The target was the CRISPR type III-B/RAMP module-associated protein Cmr5 from Thermodesulfobacteriota.

Target sequence: MPNLEQERAAYAWGCVQERDICTTDYVKLSKSAPALVMGNGLMQTLAFFKSKNKDHHNNLNLHIMNWLAQRFLGRQTTDFHQIMNFLHGKDSSVYRLATEETMELLRWIRQFAAAVNDSGE

Starting minibinder sequence: SSEELQAIYQQFQQRVAAGDQDLDDWQALFDQFIEYAEQNADQLSEEQRDEVEALQSFWELAEKDGDENDPIEIQFLIAIFGWVIIRFLLAASQ

Co-folded model of the target and the binder:
Amino acid sequence: MPNLEQERAAYAWGCVQERDICTTDYVKLSKSAPALVMGNGLMQTLAFFKSKNKDHHNNLNLHIMNWLAQRFLGRQTTDFHQIMNFLHGKDSSVYRLATEETMELLRWIRQFAAAVNDSGE
Amino acid sequence: SSEELQAIYQQFQQRVAAGDQDLDDWQALFDQFIEYAEQNADQLSEEQRDEVEALQSFWELAEKDGDENDPIEIQFLIAIFGWVIIRFLLAASQ
Repeated sequence: MPNLEQERAAYAWGCVQERDICTTDYVKLSKSAPALVMGNGLMQTLAFFKSKNKDHHNNLNLHIMNWLAQRFLGRQTTDFHQIMNFLHGKDSSVYRLATEETMELLRWIRQFAAAVNDSGE
Repeated sequence: SSEELQAIYQQFQQRVAAGDQDLDDWQALFDQFIEYAEQNADQLSEEQRDEVEALQSFWELAEKDGDENDPIEIQFLIAIFGWVIIRFLLAASQ
């Protein structure tokens, strides 16, 4: 029976295998994303990606937001305003859990994105 | 060494306190930290290597996109940089 770690890994694998997603830019962004979240904050990172508005920013942003929607909102997808309103909610314990979920997801995305984009050796 | 790392952190704190927004000042300190990490590469944990790579990947993307002089990019770099330096200091104290 799959556990949460297996579900998270399966979700991340699906994300990086999407056609035209796992570019060199997406790989680099996925490598930096954990430090962005821990150094700047989850909401600040999502807003930063939104403001940059390049393909790799938008793709990684959607991957994070949709995972949080599945974990916390009972939805398969979400949009930026809905997820920001959820995270802005006054329960700091929920925000910490969402940050932890994002960090665990990014560990898989970072690892899988590098593997998919790697040309060999 | 721990002394080199503490000196880098002291310079980081001084630049933050001064409100330094000069890219060249931050680039110099960033390069100093990367050189420290490279000289000690064999002694870094996997987590520390990932943290250095995260910092480098952020800056490489900013450079590729021509955003390295954008104040918002510099502010995000400062935050990541500070977090990574503190993580290195904590690891050295164990």

All structures and binding outcomes here were computed predictions, not laboratory measurements.

The first round made two swaps in the binder's helix 3, D50E and L61M. D50 had held target R110 through packing, a salt bridge and a backbone hydrogen bond, while L61 lay against target D25, K28 and L29. Introducing the pair sharply lowered predicted affinity, so the starting design remained the running best. E50 kept only the packing, M61 lost target D25, and binder S57 and E60 let go of target K28. The longer side chains may have unsettled the helix's fit.

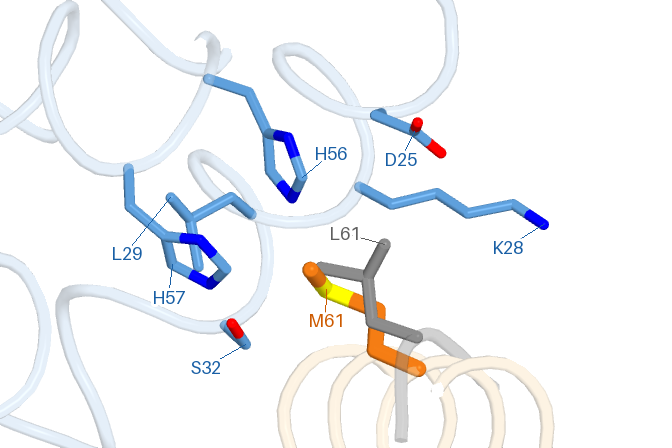
L61M near target D25, K28 and L29, with the old side chain gray, the new one orange and target residues blue. Only one of the repeated predictions is pictured each time, with dashes for its possible hydrogen bonds; the discussion ignores those that don't recur across predictions.

Round two combined E53D with I80F. Binder E53 had formed salt bridges with target K31 and R110, and I80, in helix 4, rested on target A35 and L36. Relative to the running best, computed affinity fell steeply. D53 made no lasting contact, while F80 kept the same partners. Aspartate's shorter reach or the ring's bulk could have been responsible.

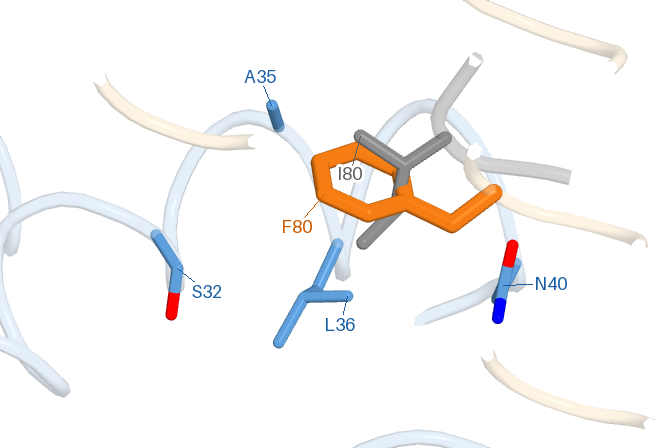
I80F beside target A35 and L36.

Round three tried K64M and D65V. Binder K64 had paired with target D25, and D65 leaned on target K54. The predicted change in binding was a large decrease. M64 only grazed target K28, as V65 did target K52. Hydrophobic side chains probably made a poor match for this charged patch, at one position or both.

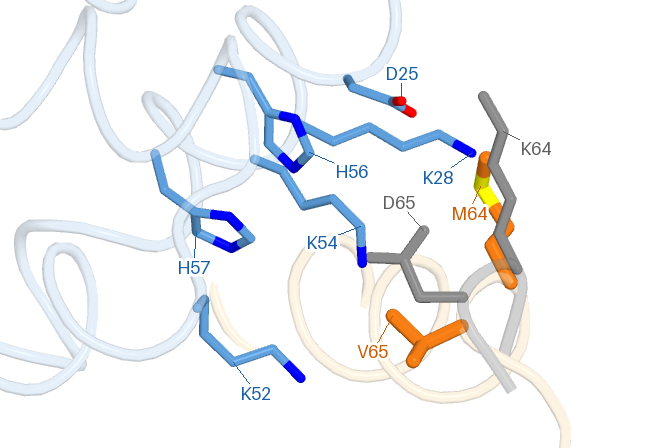
K64M and D65V among target D25, K28, K52 and K54.

In round four, E53V and K64S replaced the binder residues that bridged to target K31 and R110 and to target D25, respectively. In this variant, modelled binding was about as strong as in the running best, which was retained. V53 still lay against target K31, and S64 had no stable partner. Those salt bridges thus seemed dispensable, making D65V the likelier culprit in round three.

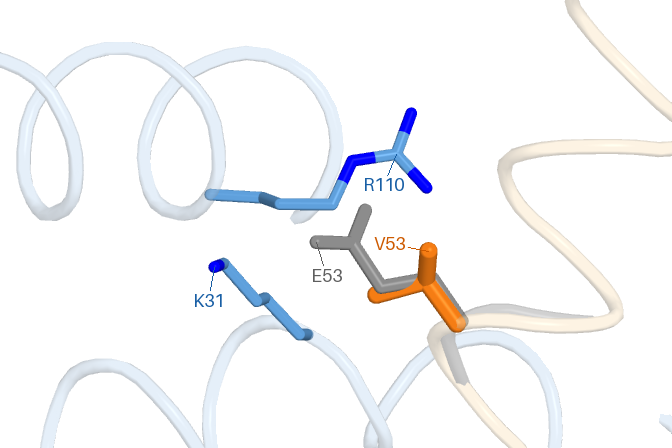
E53V with target K31 and R110.

Round five brought S57F and D65G, where the old residues had touched target K28 and K54, respectively. Following these swaps, the binder was expected to bind far less tightly. It could not be placed reliably on the target, so no contacts were available to explain the loss.

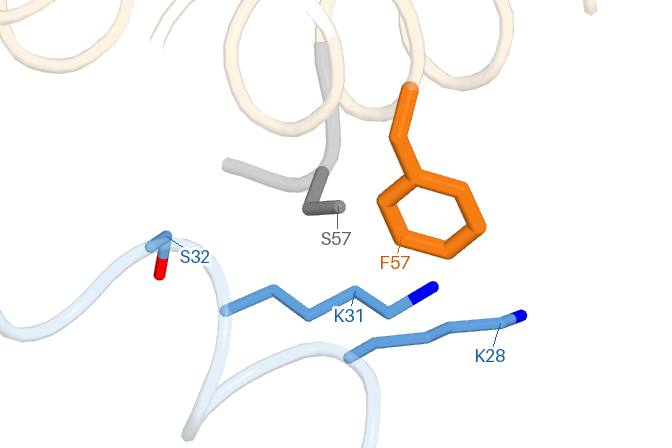
S57F near target K28, K31 and S32.

Round six joined K64M to I80Y, changing the binder's partner for target D25 and its contact with target A35 and L36. The pair produced much weaker predicted binding. M64 found no steady partner. Y80 added a hydrogen bond to target S32, but binder E53 lost target K31 and D50 stopped packing against target R110. As with phenylalanine, a ring at position 80 may have been too bulky.

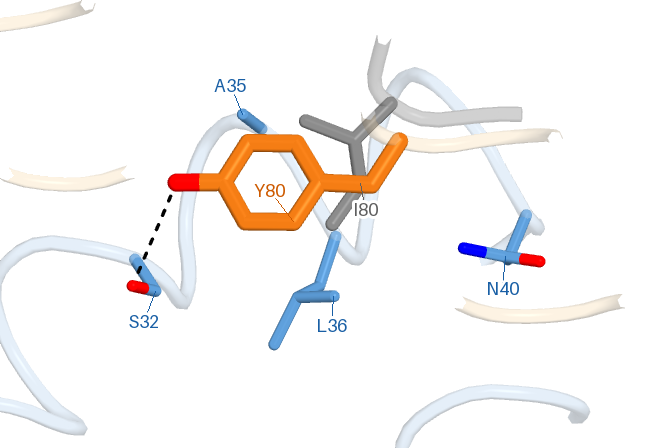
I80Y beside target S32, A35 and L36.

Round seven tested E53Q and L61I. Binder E53 had bridged target K31 and R110, and L61 spanned target D25, K28 and L29. Introducing these swaps greatly lowered computed affinity. Q53 kept only its packing against target K31, I61 lost target D25, and binder S57 lost target K28. Since valine had been tolerated at 53 with the same contact, isoleucine's branching close to the backbone was the likelier problem.

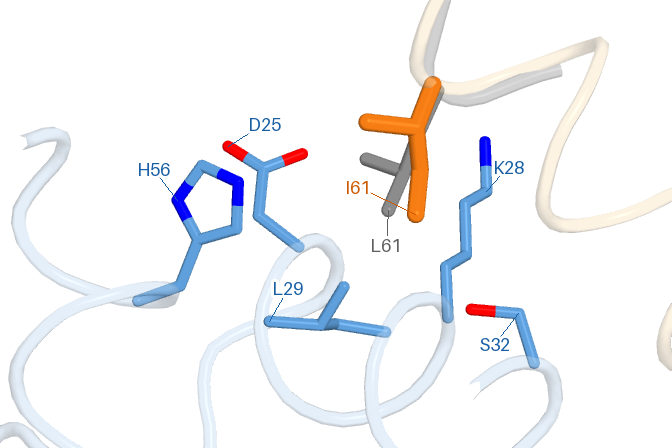
L61I against target D25, K28 and L29.

Round eight paired E53N, again opposite target K31 and R110, with F58W, where phenylalanine had rested on target L36 and F48. Relative to the running best, predicted affinity was far lower. N53 had no lasting contact, W58 kept both partners, and binder W83 lost target G39. Losing the packing at 53, accommodating a larger ring at 58, or both may have hurt.

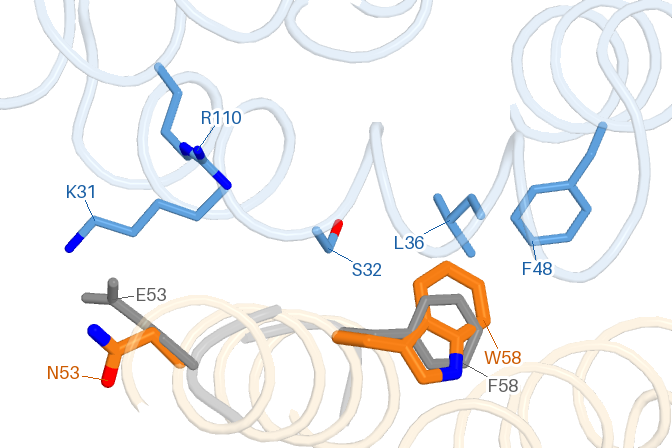
F58W and E53N with target K31, L36, F48 and R110.

Round nine made F76M and W83Y in helix 4. Binder F76 had touched target L36, N40, Q44 and F48, while W83 covered target A35, M38 and G39. The computed change in binding was an increase, and both swaps entered the running best. M76 kept those partners and added a backbone hydrogen bond to target N40, while Y83 retained target M38 and G39. Slimmer side chains perhaps let the helix settle better, though neither swap was tested alone.

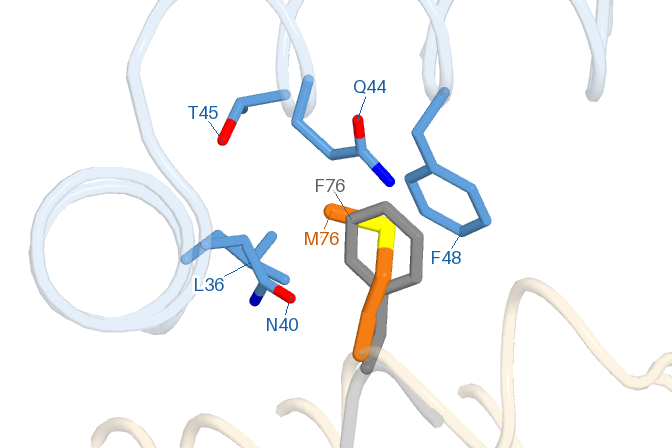
F76M among target L36, N40, Q44 and F48.

Round ten applied E53K and K64I to this new design, at the binder's salt bridges to target K31, R110 and D25. In this variant, predicted binding was much weaker than in the running best. K53 made no stable contact, I64 merely brushed target K28, and binder D50 and D65 lost interactions with target R110 and K54, respectively. Because removing both charges had been tolerated earlier, repulsion between K53 and the target's positive residues was a plausible cause.

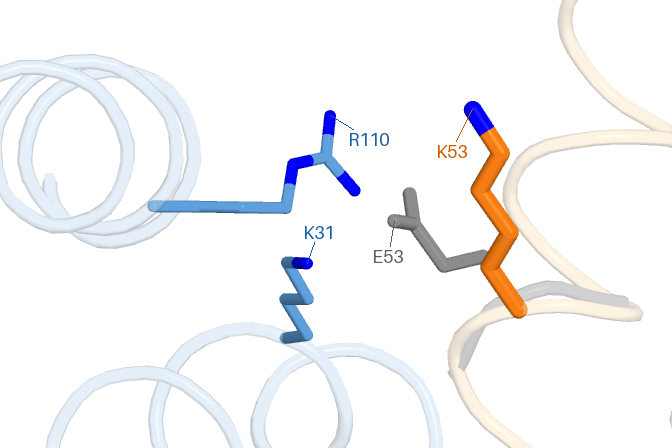
E53K near target K31 and R110.

Round eleven tried D50Q and L61G. Binder D50 had engaged target R110, and L61 lay across target D25, K28 and L29. Following the swaps, the binder was expected to hold less tightly. Q50 preserved the packing and backbone hydrogen bond, whereas G61 had no steady contact, suggesting that the missing leucine side chain mattered more.

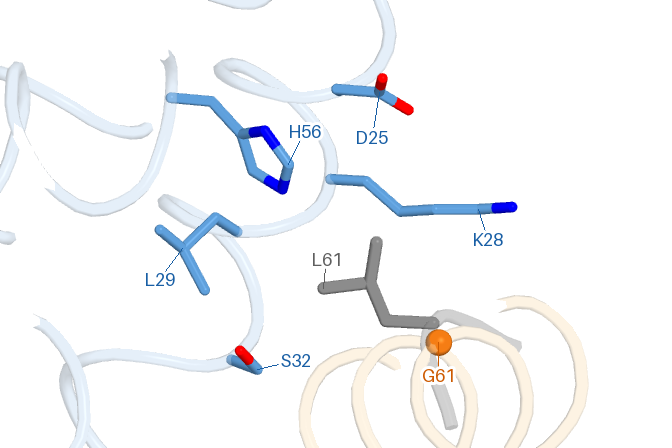
L61G opposite target D25, K28 and L29.

Round twelve exchanged acids through E60D and D65E. In the running best, E60 formed a salt bridge with target K28, and D65 with target K52 and K54. The pair produced essentially unaltered predicted binding and was not kept. D60 scarcely reached target K28, while E65 bridged to target K52, lay against K54 and hydrogen-bonded to H56. Either length mattered little here or a gain offset a loss.

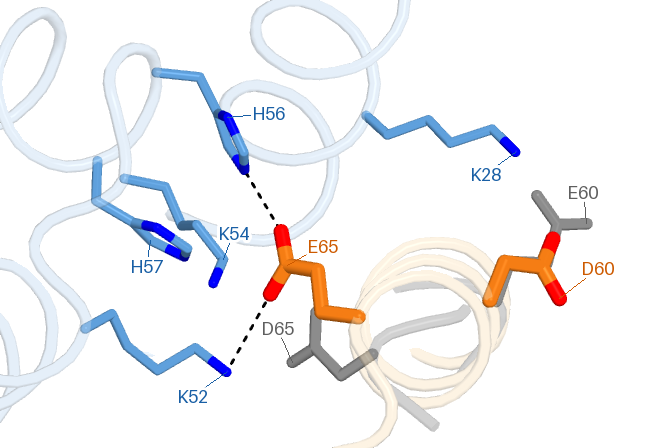
D65E and E60D with target K28, K52, K54 and H56.

Round thirteen combined F58Y and A79G. Binder F58 had been in contact with target S32, L36 and F48, while A79 only skimmed target G39 and N40. Introducing the swaps raised predicted affinity, and both were carried forward. Y58 retained target L36 and F48 but not S32, and G79 remained marginal. The contacts did not explain the gain or show which swap supplied it.

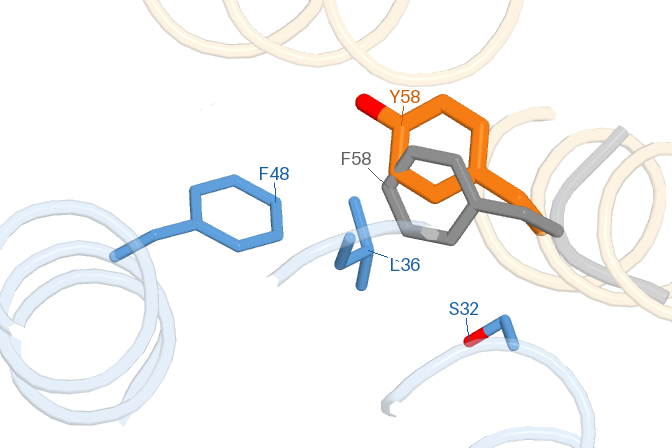
F58Y beside target S32, L36 and F48.

Round fourteen made A54G and I80A. Binder A54 had lightly touched target K31, S32, A35 and R110, and I80 sat on target A35 and L36. Relative to the running best, computed affinity was about level, and neither swap was adopted. G54 no longer brushed target A35, but A80 kept both partners. Position 80 apparently accepted a smaller side chain more readily than an aromatic one.

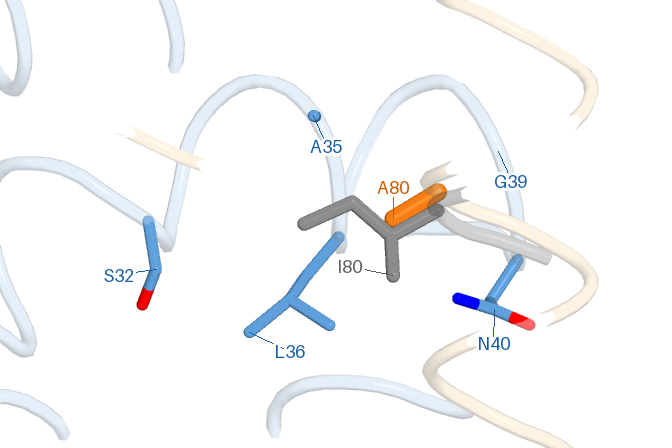
I80A beside target A35 and L36.

Round fifteen repeated A54G, near target K31 and S32, alongside A62V, at a binder position with no lasting target contact. The predicted change in binding was negligible, and the running best stood. G54 touched only lightly and V62 stayed unengaged, although some contacts shifted elsewhere. Both positions seemed peripheral.

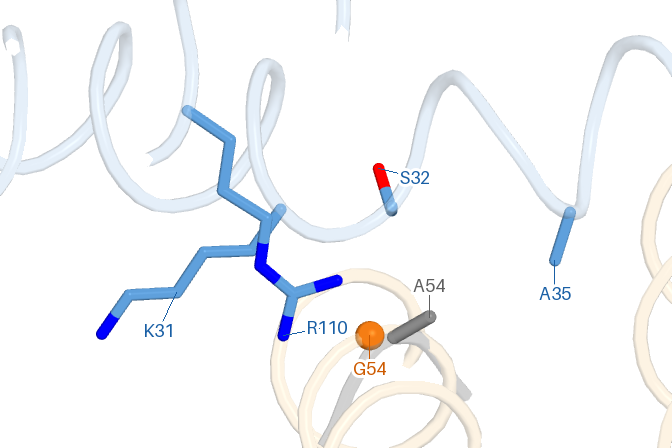
A54G near target K31, S32, A35 and R110.

Round sixteen tested I72P and Y83M. Binder I72 had rested on target F48, and Y83 on target A35, M38 and G39. In this variant, modelled binding was weaker than in the running best. Both new residues kept those partners, so the contacts offered no clear cause. Proline may have strained helix 4, or methionine may have covered the surface less well than a flat ring.

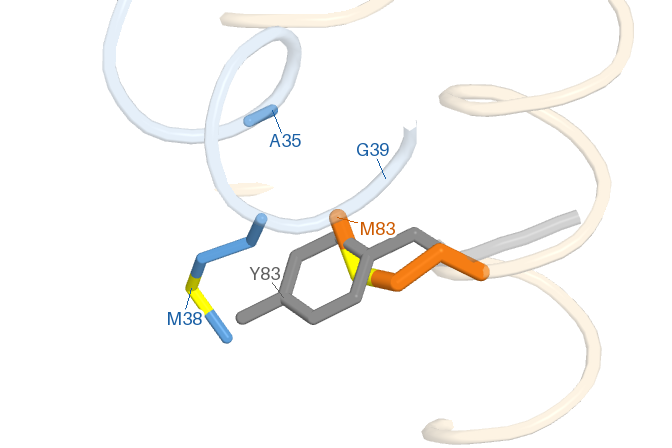
Y83M over target A35, M38 and G39.

Round seventeen brought L61T and E73F. Binder L61 had spanned target D25, K28 and L29, while E73 lay against target F48 and K52, forming a salt bridge with the latter. Following these swaps, the binder was predicted to bind less tightly. T61 only grazed target K28, F73 had no steady partner, and binder S57 and E60 lost target K28. Lost packing and lost charge pairing probably both contributed.

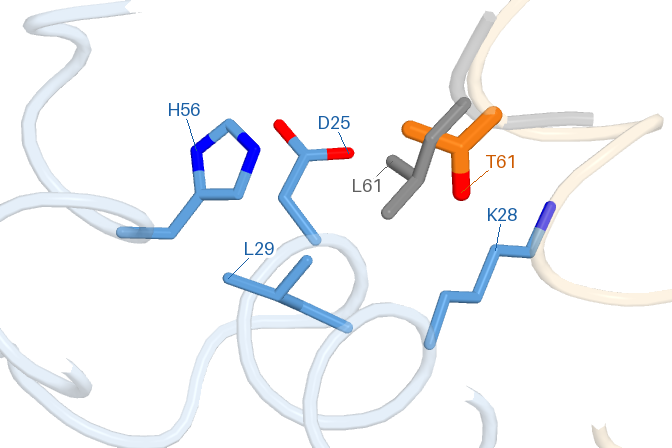
L61T opposite target D25, K28 and L29.

Round eighteen tried I72M and M76K. Binder I72 had touched target F48, and M76 target L36, N40 and F48. The pair produced weaker computed binding. The contacts survived, including the backbone hydrogen bond to target N40, and so did not explain the drop. Placing lysine's charge against hydrophobic residues may have been costly.

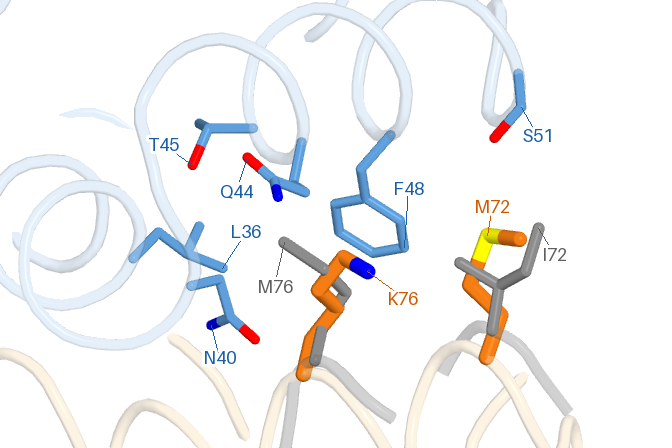
M76K and I72M near target L36, N40 and F48.

The overall best was the design from round thirteen, carrying F58Y, F76M, A79G and W83Y. It was predicted to bind better than the starting design, with a confidently modelled interface.

Final sequence: SSEELQAIYQQFQQRVAAGDQDLDDWQALFDQFIEYAEQNADQLSEEQRDEVEALQSYWELAEKDGDENDPIEIQMLIGIFGYVIIRFLLAASQ

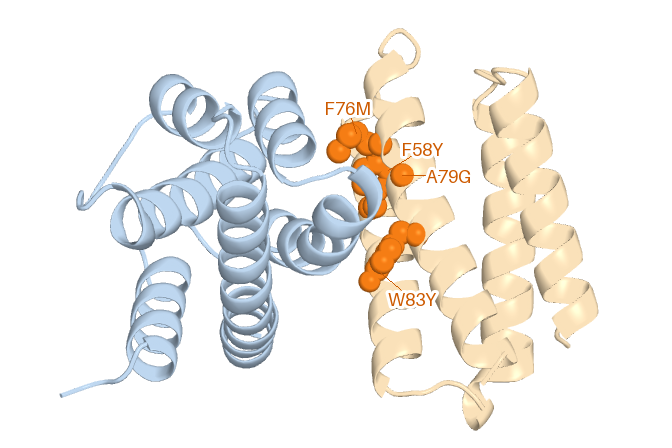
The final complex, with the target pale blue, the binder pale orange and the changed side chains as orange spheres.

Overall, the predictions favored a binder that covered the target's A35, L36, M38, G39 and F48 with uncharged side chains of suitable size. On the binder, that meant methionine at 76 together with tyrosine at 83, tyrosine at 58 together with glycine at 79, isoleucine at 72, and isoleucine or alanine at 80. They also favored leucine at 61, against target D25, K28 and L29, since every design that replaced it fared worse.

Around this packing, the favored design set acids at 50, 60, 65 and 73 against target R110, K28, K54 and K52, respectively. The binder's salt bridges at 53 and 64 appeared optional, although packing between position 53 and target K31 seemed worth keeping. The predictions disfavored designs with aromatic rings at 57, 73 or 80, tryptophan at 58, lysine at 53 or 76, proline at 72, or no acid at 65. Because the swaps always came in pairs, each of these single-position preferences remained an inference.